# Substitutions in a minibinder against a YCII-related protein

The target is a YCII-related domain-containing protein from Saccharomonospora piscinae, or possibly one domain of it.

Target sequence: MLIMRGISELVEALSTQQRDDIVAGHGRFTEAMKRTGEFVSTHALADTDDSTVVSVSDGDTAVRRGPFHPSEVSMGGYYIVDCADRDRAHAVAAMIPDARLDGVGIEVRPIVYSDAAN

Starting minibinder, 86 residues: RRRRLLRRRIRVGPFVARSGDVAYVAPALALDSVYEDEDGNETTLTLYDPAADLVKVDDPDELDAVVDAAREYAEENRDEIAAAFQ

Backbone model:
Amino acid sequence: MLIMRGISELVEALSTQQRDDIVAGHGRFTEAMKRTGEFVSTHALADTDDSTVVSVSDGDTAVRRGPFHPSEVSMGGYYIVDCADRDRAHAVAAMIPDARLDGVGIEVRPIVYSDAAN
Amino acid sequence: RRRRLLRRRIRVGPFVARSGDVAYVAPALALDSVYEDEDGNETTLTLYDPAADLVKVDDPDELDAVVDAAREYAEENRDEIAAAFQ
């Protein structure tokens, strides 16, 4: 799992042109991963402020606005890729446009279990 | 927000990613976009688009030669690589 994480203030400061360049780069990354057969899926997420947290305590459901843990670091989206090993996962993560942005990085998180709907 | 695009340059060259003692290399297109911030300072965002699959290099003594070969390939195939990017 390749997670685009960034400091919200720095991500919000990107110009429209920078955002368009980044989107085009994501398209090329996706094409490259499909060509190697490593691509599984990608998802862009809404703003962190659009999150809600659901919890149950003593049989009572609670829903609150915001992310689980308030942070200056956001999560913009993620890729699921099937790479042969961790070294390759790091190399393909470096191809993601966001890896080159100040205050942004790719969190590489191994998936230990998968199940998918047919 | 107030970051103004000053110029954009398309170049070709090697893409290199290192993880521990291993490197991955490919010939690539590089897009340099230079922006001016509110203070008048220049910042550059470089985006890479590899033109071929990444080649694993697990011998650090070979890395410079593989990077040089990727650079030469990108220069020799500049027009083909640039046309695919637009």

The site is largely helical. One stretch of the target offers polar and charged side chains, including Q17, Q18, D21 and R28. Another runs from D87 and H90 through the nonpolar A91, A94, M95 and P97 to R100 and L101. The binder meets them mainly with three strands. Below, residues belong to the binder unless marked as the target's. All structures and effects described here are computed predictions, plausible but not verified by measurement.

1. The first mutant combines R3→I, L47→P and D53→N. L47, in the third strand, rests against target D21 and P97. In the loops, R3 grazes target A13, S15 and Q18, and D53 grazes target T36. Compared with the starting design, the predicted outcome is a loss. The mutant has no reliable bound position. Proline lacks a backbone amide hydrogen and may disrupt the strand, but its effect is not isolated.

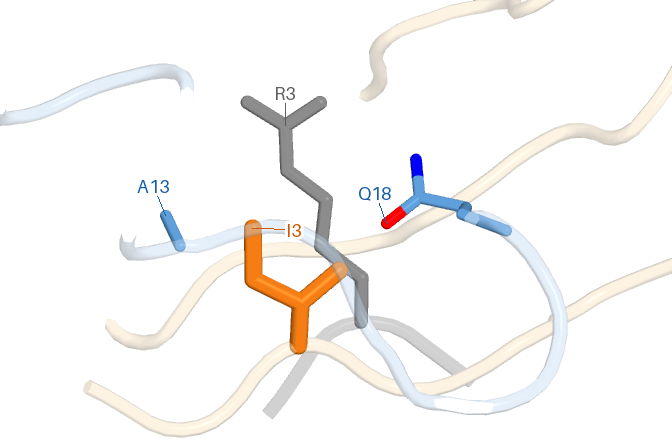
R3→I near target A13 and Q18, with the old side chain gray, the new one orange and target residues blue. These views use one predicted model apiece and draw its polar contacts as dashes; the text follows the consensus of the predictions, so the two can differ.

2. The starting design next receives R1→K, S33→P and P50→V. R1 brushes target A13, S33 hydrogen-bonds to target D21, and P50 lies against target M95. Binding is predicted to be greatly weakened, and the mutant is dropped. Its placement is uncertain. Proline at 33 removes a hydroxyl and may distort the second strand, while valine at 50 may fit less well.

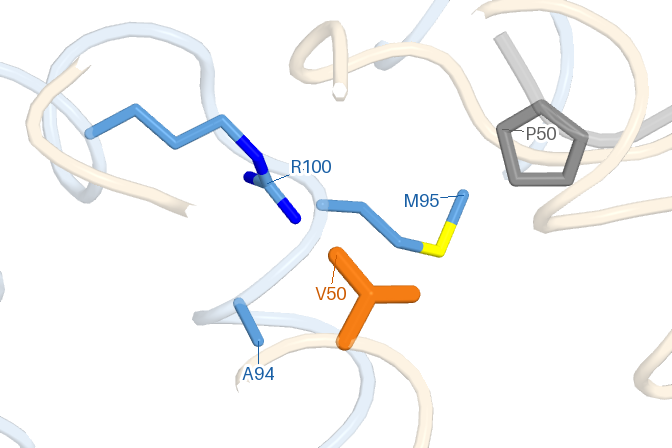
P50→V, laid onto the earlier design's pose, with target A94, M95 and R100.

3. F85→M alters a helix residue that leans on target R28 and hydrogen-bonds to it through the backbone. Per the model, recognition of the target probably stays about the same, so F85 remains. Methionine makes both contacts, suggesting that neither requires an aromatic ring.

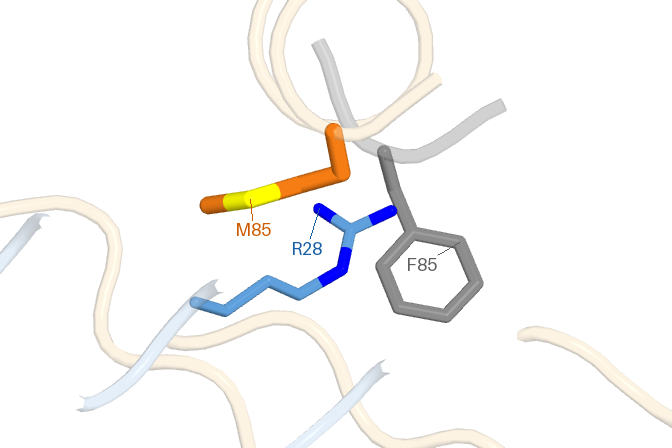
F85→M beside target R28.

4. L31→I changes a second-strand residue that only skims target D21. With it installed, the binder is expected to be about equivalent, and the starting design stands. Isoleucine skims target R28 instead, and both contacts are probably too slight to matter.

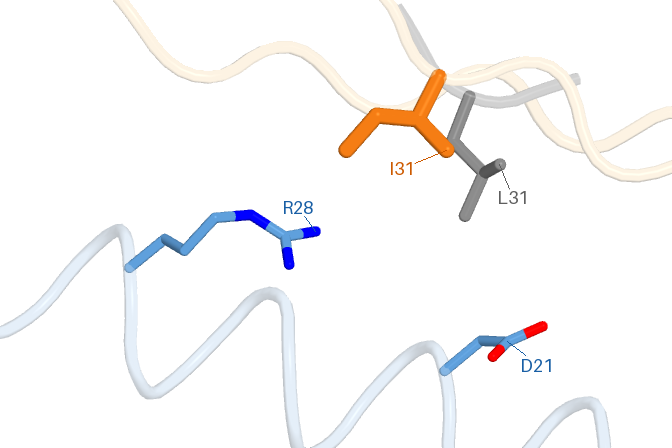
L31→I with target D21 and R28.

5. L45→F enlarges a third-strand residue lying against target R100 and L101. The likely effect is that modelled binding gets neither stronger nor weaker, so the mutant is set aside. The ring keeps both contacts and reaches target I22, without evident benefit.

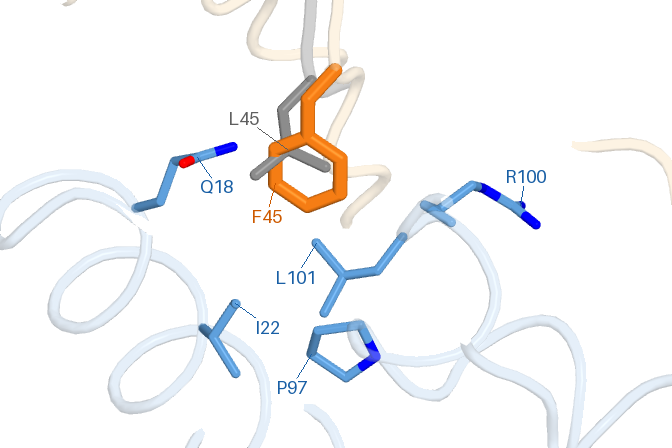
L45→F among target I22, R100 and L101.

6. L45→F is now paired with Y48→I. Both old residues touch target R100, and L45 also touches target L101. Against the starting design, the predicted outcome is a gain, making this the best design so far. F45 again reaches target I22, and I48 stays on target R100. Comparison with mutant 5 credits Y48→I, at least alongside F45. The contacts do not explain why, though β-branched isoleucine may suit the strand.

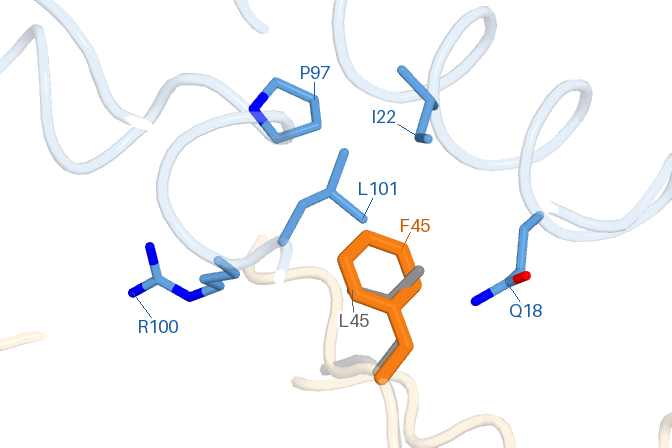
L45→F with target Q18, I22, P97, R100 and L101.

7. V12→P, L31→I and F85→M are added together. Neither V12, in the first strand, nor L31 steadily touches the target here, while F85 meets target R28. Predicted binding improves over the best design so far, and all three are carried forward. P12 makes no steady contact, I31 grazes target D21, and M85 rests on target R28 without the backbone hydrogen bond. Elsewhere, R2 hydrogen-bonds to target T16, the R3 backbone bonds to that of target A13, R8 meets target Q17, and F45 leaves target I22. The binder may have settled differently, but no single substitution can be credited.

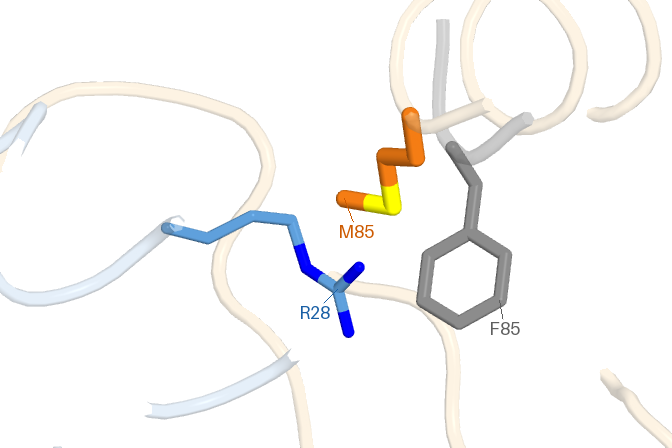
F85→M next to target R28.

8. I48→Y and M85→F restore the original aromatic residues at positions touching target R100 and R28, respectively. Per the model, the pair probably impairs recognition, so I48 and M85 stay. Both rings keep those partners, while F45 gains target I22 and D53 gains target T36. These contacts do not explain the loss, although it agrees with the earlier preference for isoleucine at 48.

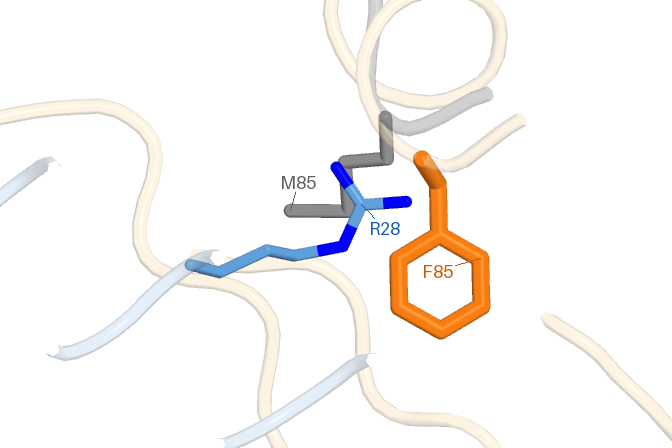
M85→F beside target R28.

9. The next mutant carries Y24→S, L47→F and D53→A. Y24, in the second strand, covers target R88 and A91, L47 touches target D21 and P97, and D53 forms a salt bridge with target R35. With these installed, the binder is expected to be far inferior, and none is kept. No dependable complex emerges. Lost ring packing at 24, crowding at 47 and the missing charge at 53 could each contribute.

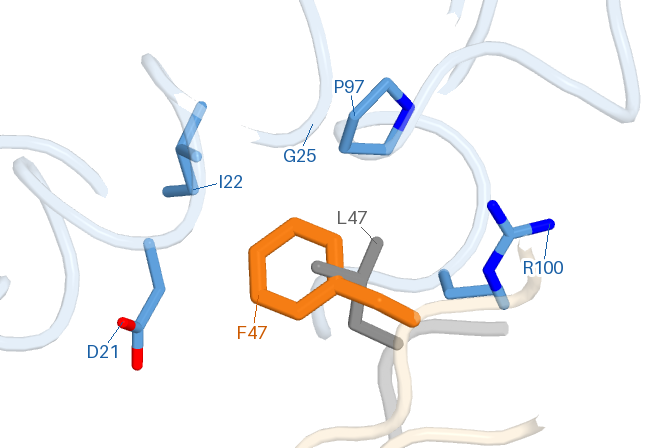
L47→F among target D21, I22, G25 and P97.

10. R2→E reverses the charge of a loop residue that touches target L14, hydrogen-bonds to target T16 and lies against the similarly charged target R19. Predicted binding gets neither stronger nor weaker, so R2 stays. Glutamate touches target S15 and hydrogen-bonds to target T16, including its backbone. Relief of repulsion may offset the packing that arginine supplied.

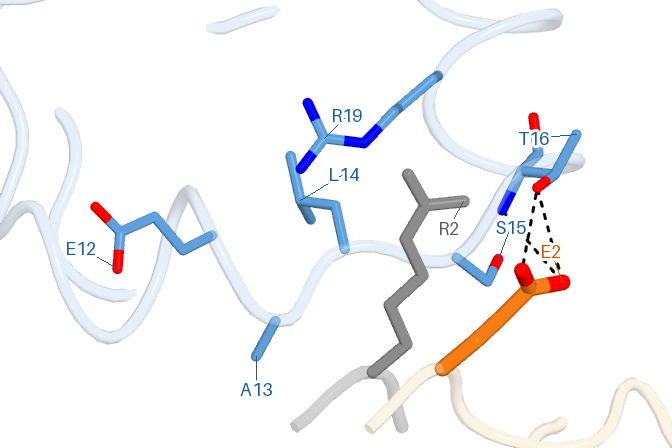
R2→E with target L14, S15, T16 and R19.

11. R2→Q, Y24→A and L47→Q come together. R2 contacts target L14, T16 and R19, Y24 covers target R88 and A91, and L47 meets target D21 and P97. Relative to the best design so far, the computed outcome is a large loss, and the mutant is discarded. It cannot be placed with confidence. As in mutant 9, positions 24 and 47 both change, suggesting that at least one supplies important packing.

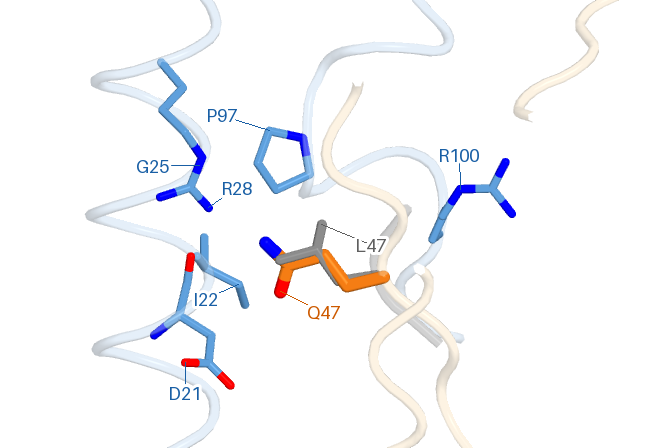
L47→Q, laid onto the earlier design's pose, with target D21, G25 and P97.

12. S19→D, F45→K and D49→Y each alter a charge. S19, in the first strand, hydrogen-bonds to target D87 and H90, F45 touches target Q18, R100 and L101, and D49 forms a salt bridge with target R28. The prediction is much weaker binding, so the best design so far stands. No clear binding mode appears. Plausibly, D19 repels target D87, K45 repels target R100, and Y49 forfeits a useful ion pair.

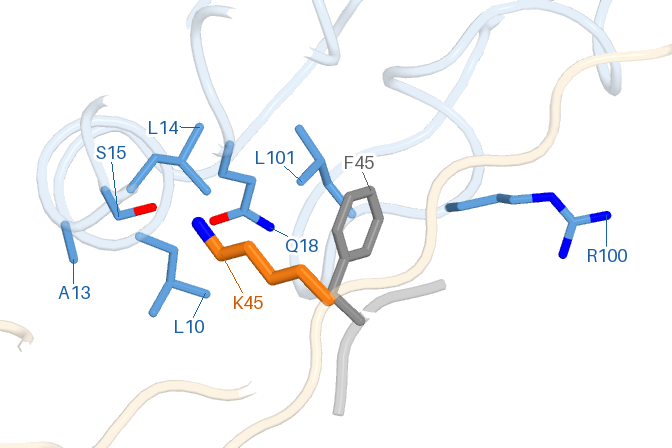
F45→K, laid onto the earlier design's pose, with target Q18, R100 and L101.

13. F45→R and P50→D put charges into the third strand, where F45 meets target Q18, R100 and L101 and P50 meets target M95. Per the model, they probably impair recognition severely, and neither is retained. The new contacts are uncertain. Charged groups may be costly to bury against these partly nonpolar surfaces, and arginine may also repel target R100.

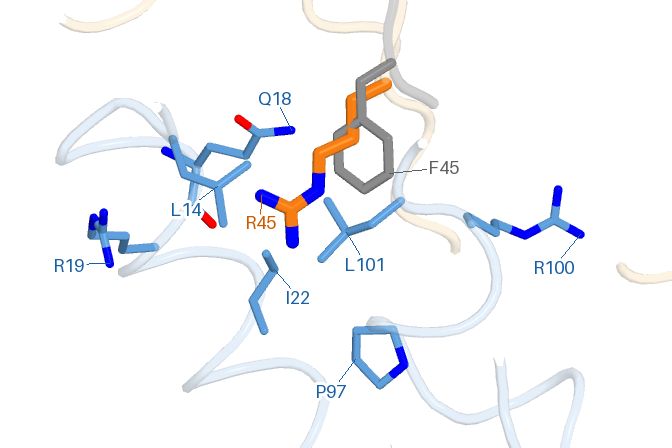
F45→R, laid onto the earlier design's pose, with target Q18, I22, R100 and L101.

14. S19→L and M85→N replace the serine bonded to target D87 and H90 and the methionine resting on target R28. With both installed, the binder is expected to be inferior, and they are dropped. Leucine touches target D87, H90 and A91 without hydrogen bonds, and asparagine has no steady partner. F45 gains target I22, but R3 loses its bond to target A13 and Y35 leaves target S15. Either substitution could be responsible.

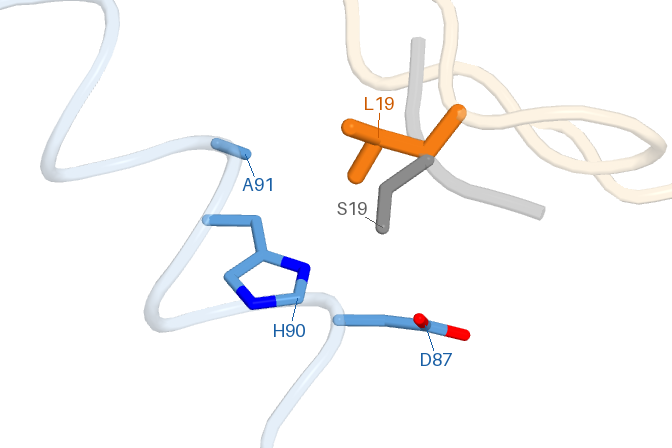
S19→L with target D87, H90 and A91.

15. Y35→T shrinks a second-strand residue that hydrogen-bonds to target S15 and lies against target S15 and Q18. The predicted effect is much stronger binding, and this becomes the best design so far. Threonine only grazes those residues, but S33 now hydrogen-bonds to target Q18, I31 settles against target D21, and R3 against target A13. Removing the bulky ring may let other residues sit closer, and threonine generally suits strands.

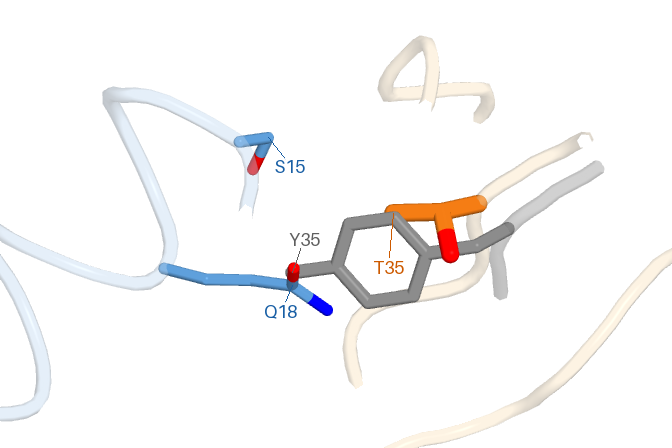
Y35→T beside target S15 and Q18.

16. Y24→F removes the hydroxyl from a ring covering target D87, R88 and A91. Against the best design so far, the predicted outcome is a wash, so Y24 remains. Phenylalanine keeps the same partners, although D53 loses its salt bridge with target R35. Neither the hydroxyl nor that bridge appears essential.

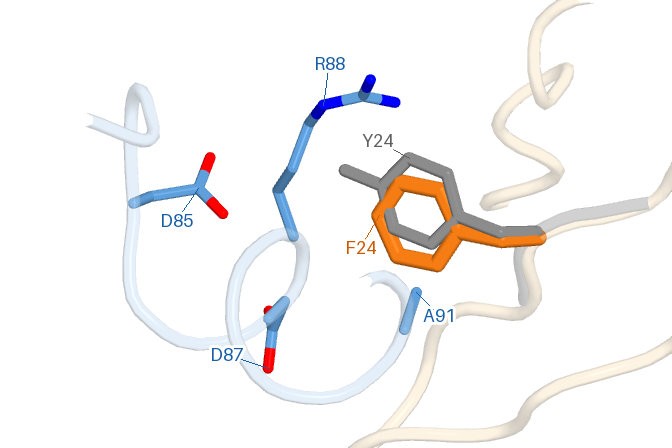
Y24→F with target D87, R88 and A91.

17. S19→D is made alone, replacing the serine that nestles against target D87 and H90 and hydrogen-bonds to both. Binding is predicted to weaken, and S19 stays. Aspartate keeps the bond to target H90 but, like leucine, loses the one to target D87. That loss probably matters, compounded here by repulsion between neighbouring carboxylates.

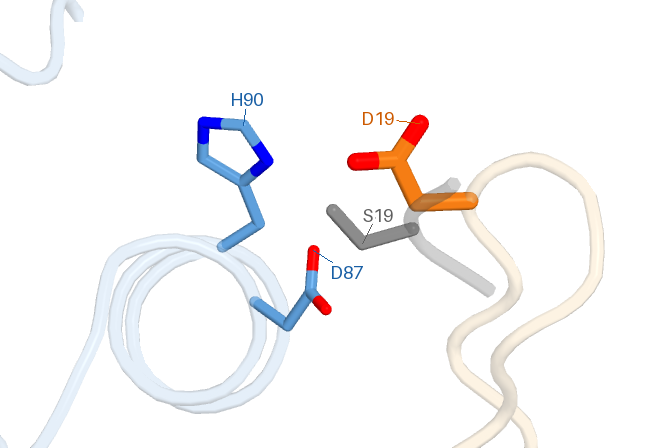
S19→D beside target D87 and H90.

The best design overall is mutant 15, which carries V12→P, L31→I, Y35→T, L45→F, Y48→I and F85→M. Its interface is modelled with confidence, and it is predicted to bind far better than the starting design.

Final sequence: RRRRLLRRRIRPGPFVARSGDVAYVAPALAIDSVTEDEDGNETTFTLIDPAADLVKVDDPDELDAVVDAAREYAEENRDEIAAAMQ

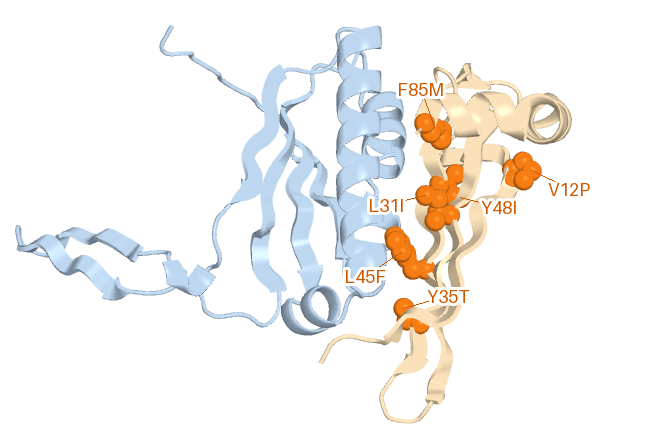
The final complex, with the target pale blue, the binder pale orange and side chains that differ from the start as orange spheres.

The predictions favor a binder whose strands cover the target's nonpolar patch: F15, A17, P50 and L54 over the target A91, A94 and M95 surface, an aromatic ring at 24 against target R88 and A91, and leucine at 47 against target P97. Near target R100 they favor a hydrophobic residue at 45 and isoleucine at 48. Polar contacts complete the interface, with S19 bonding to target D87 and H90, S33 to target Q18, R8 to target D21 and D49 to target R28. The clearest single preference is threonine over tyrosine at 35, while P12, I31 and M85 are supported only as a group. The predictions argue against aspartate at 19 and, less certainly because the substitutions came in combinations, against proline at 33 or 47, charges at 45 or 50, and shrinking residue 24 while replacing L47.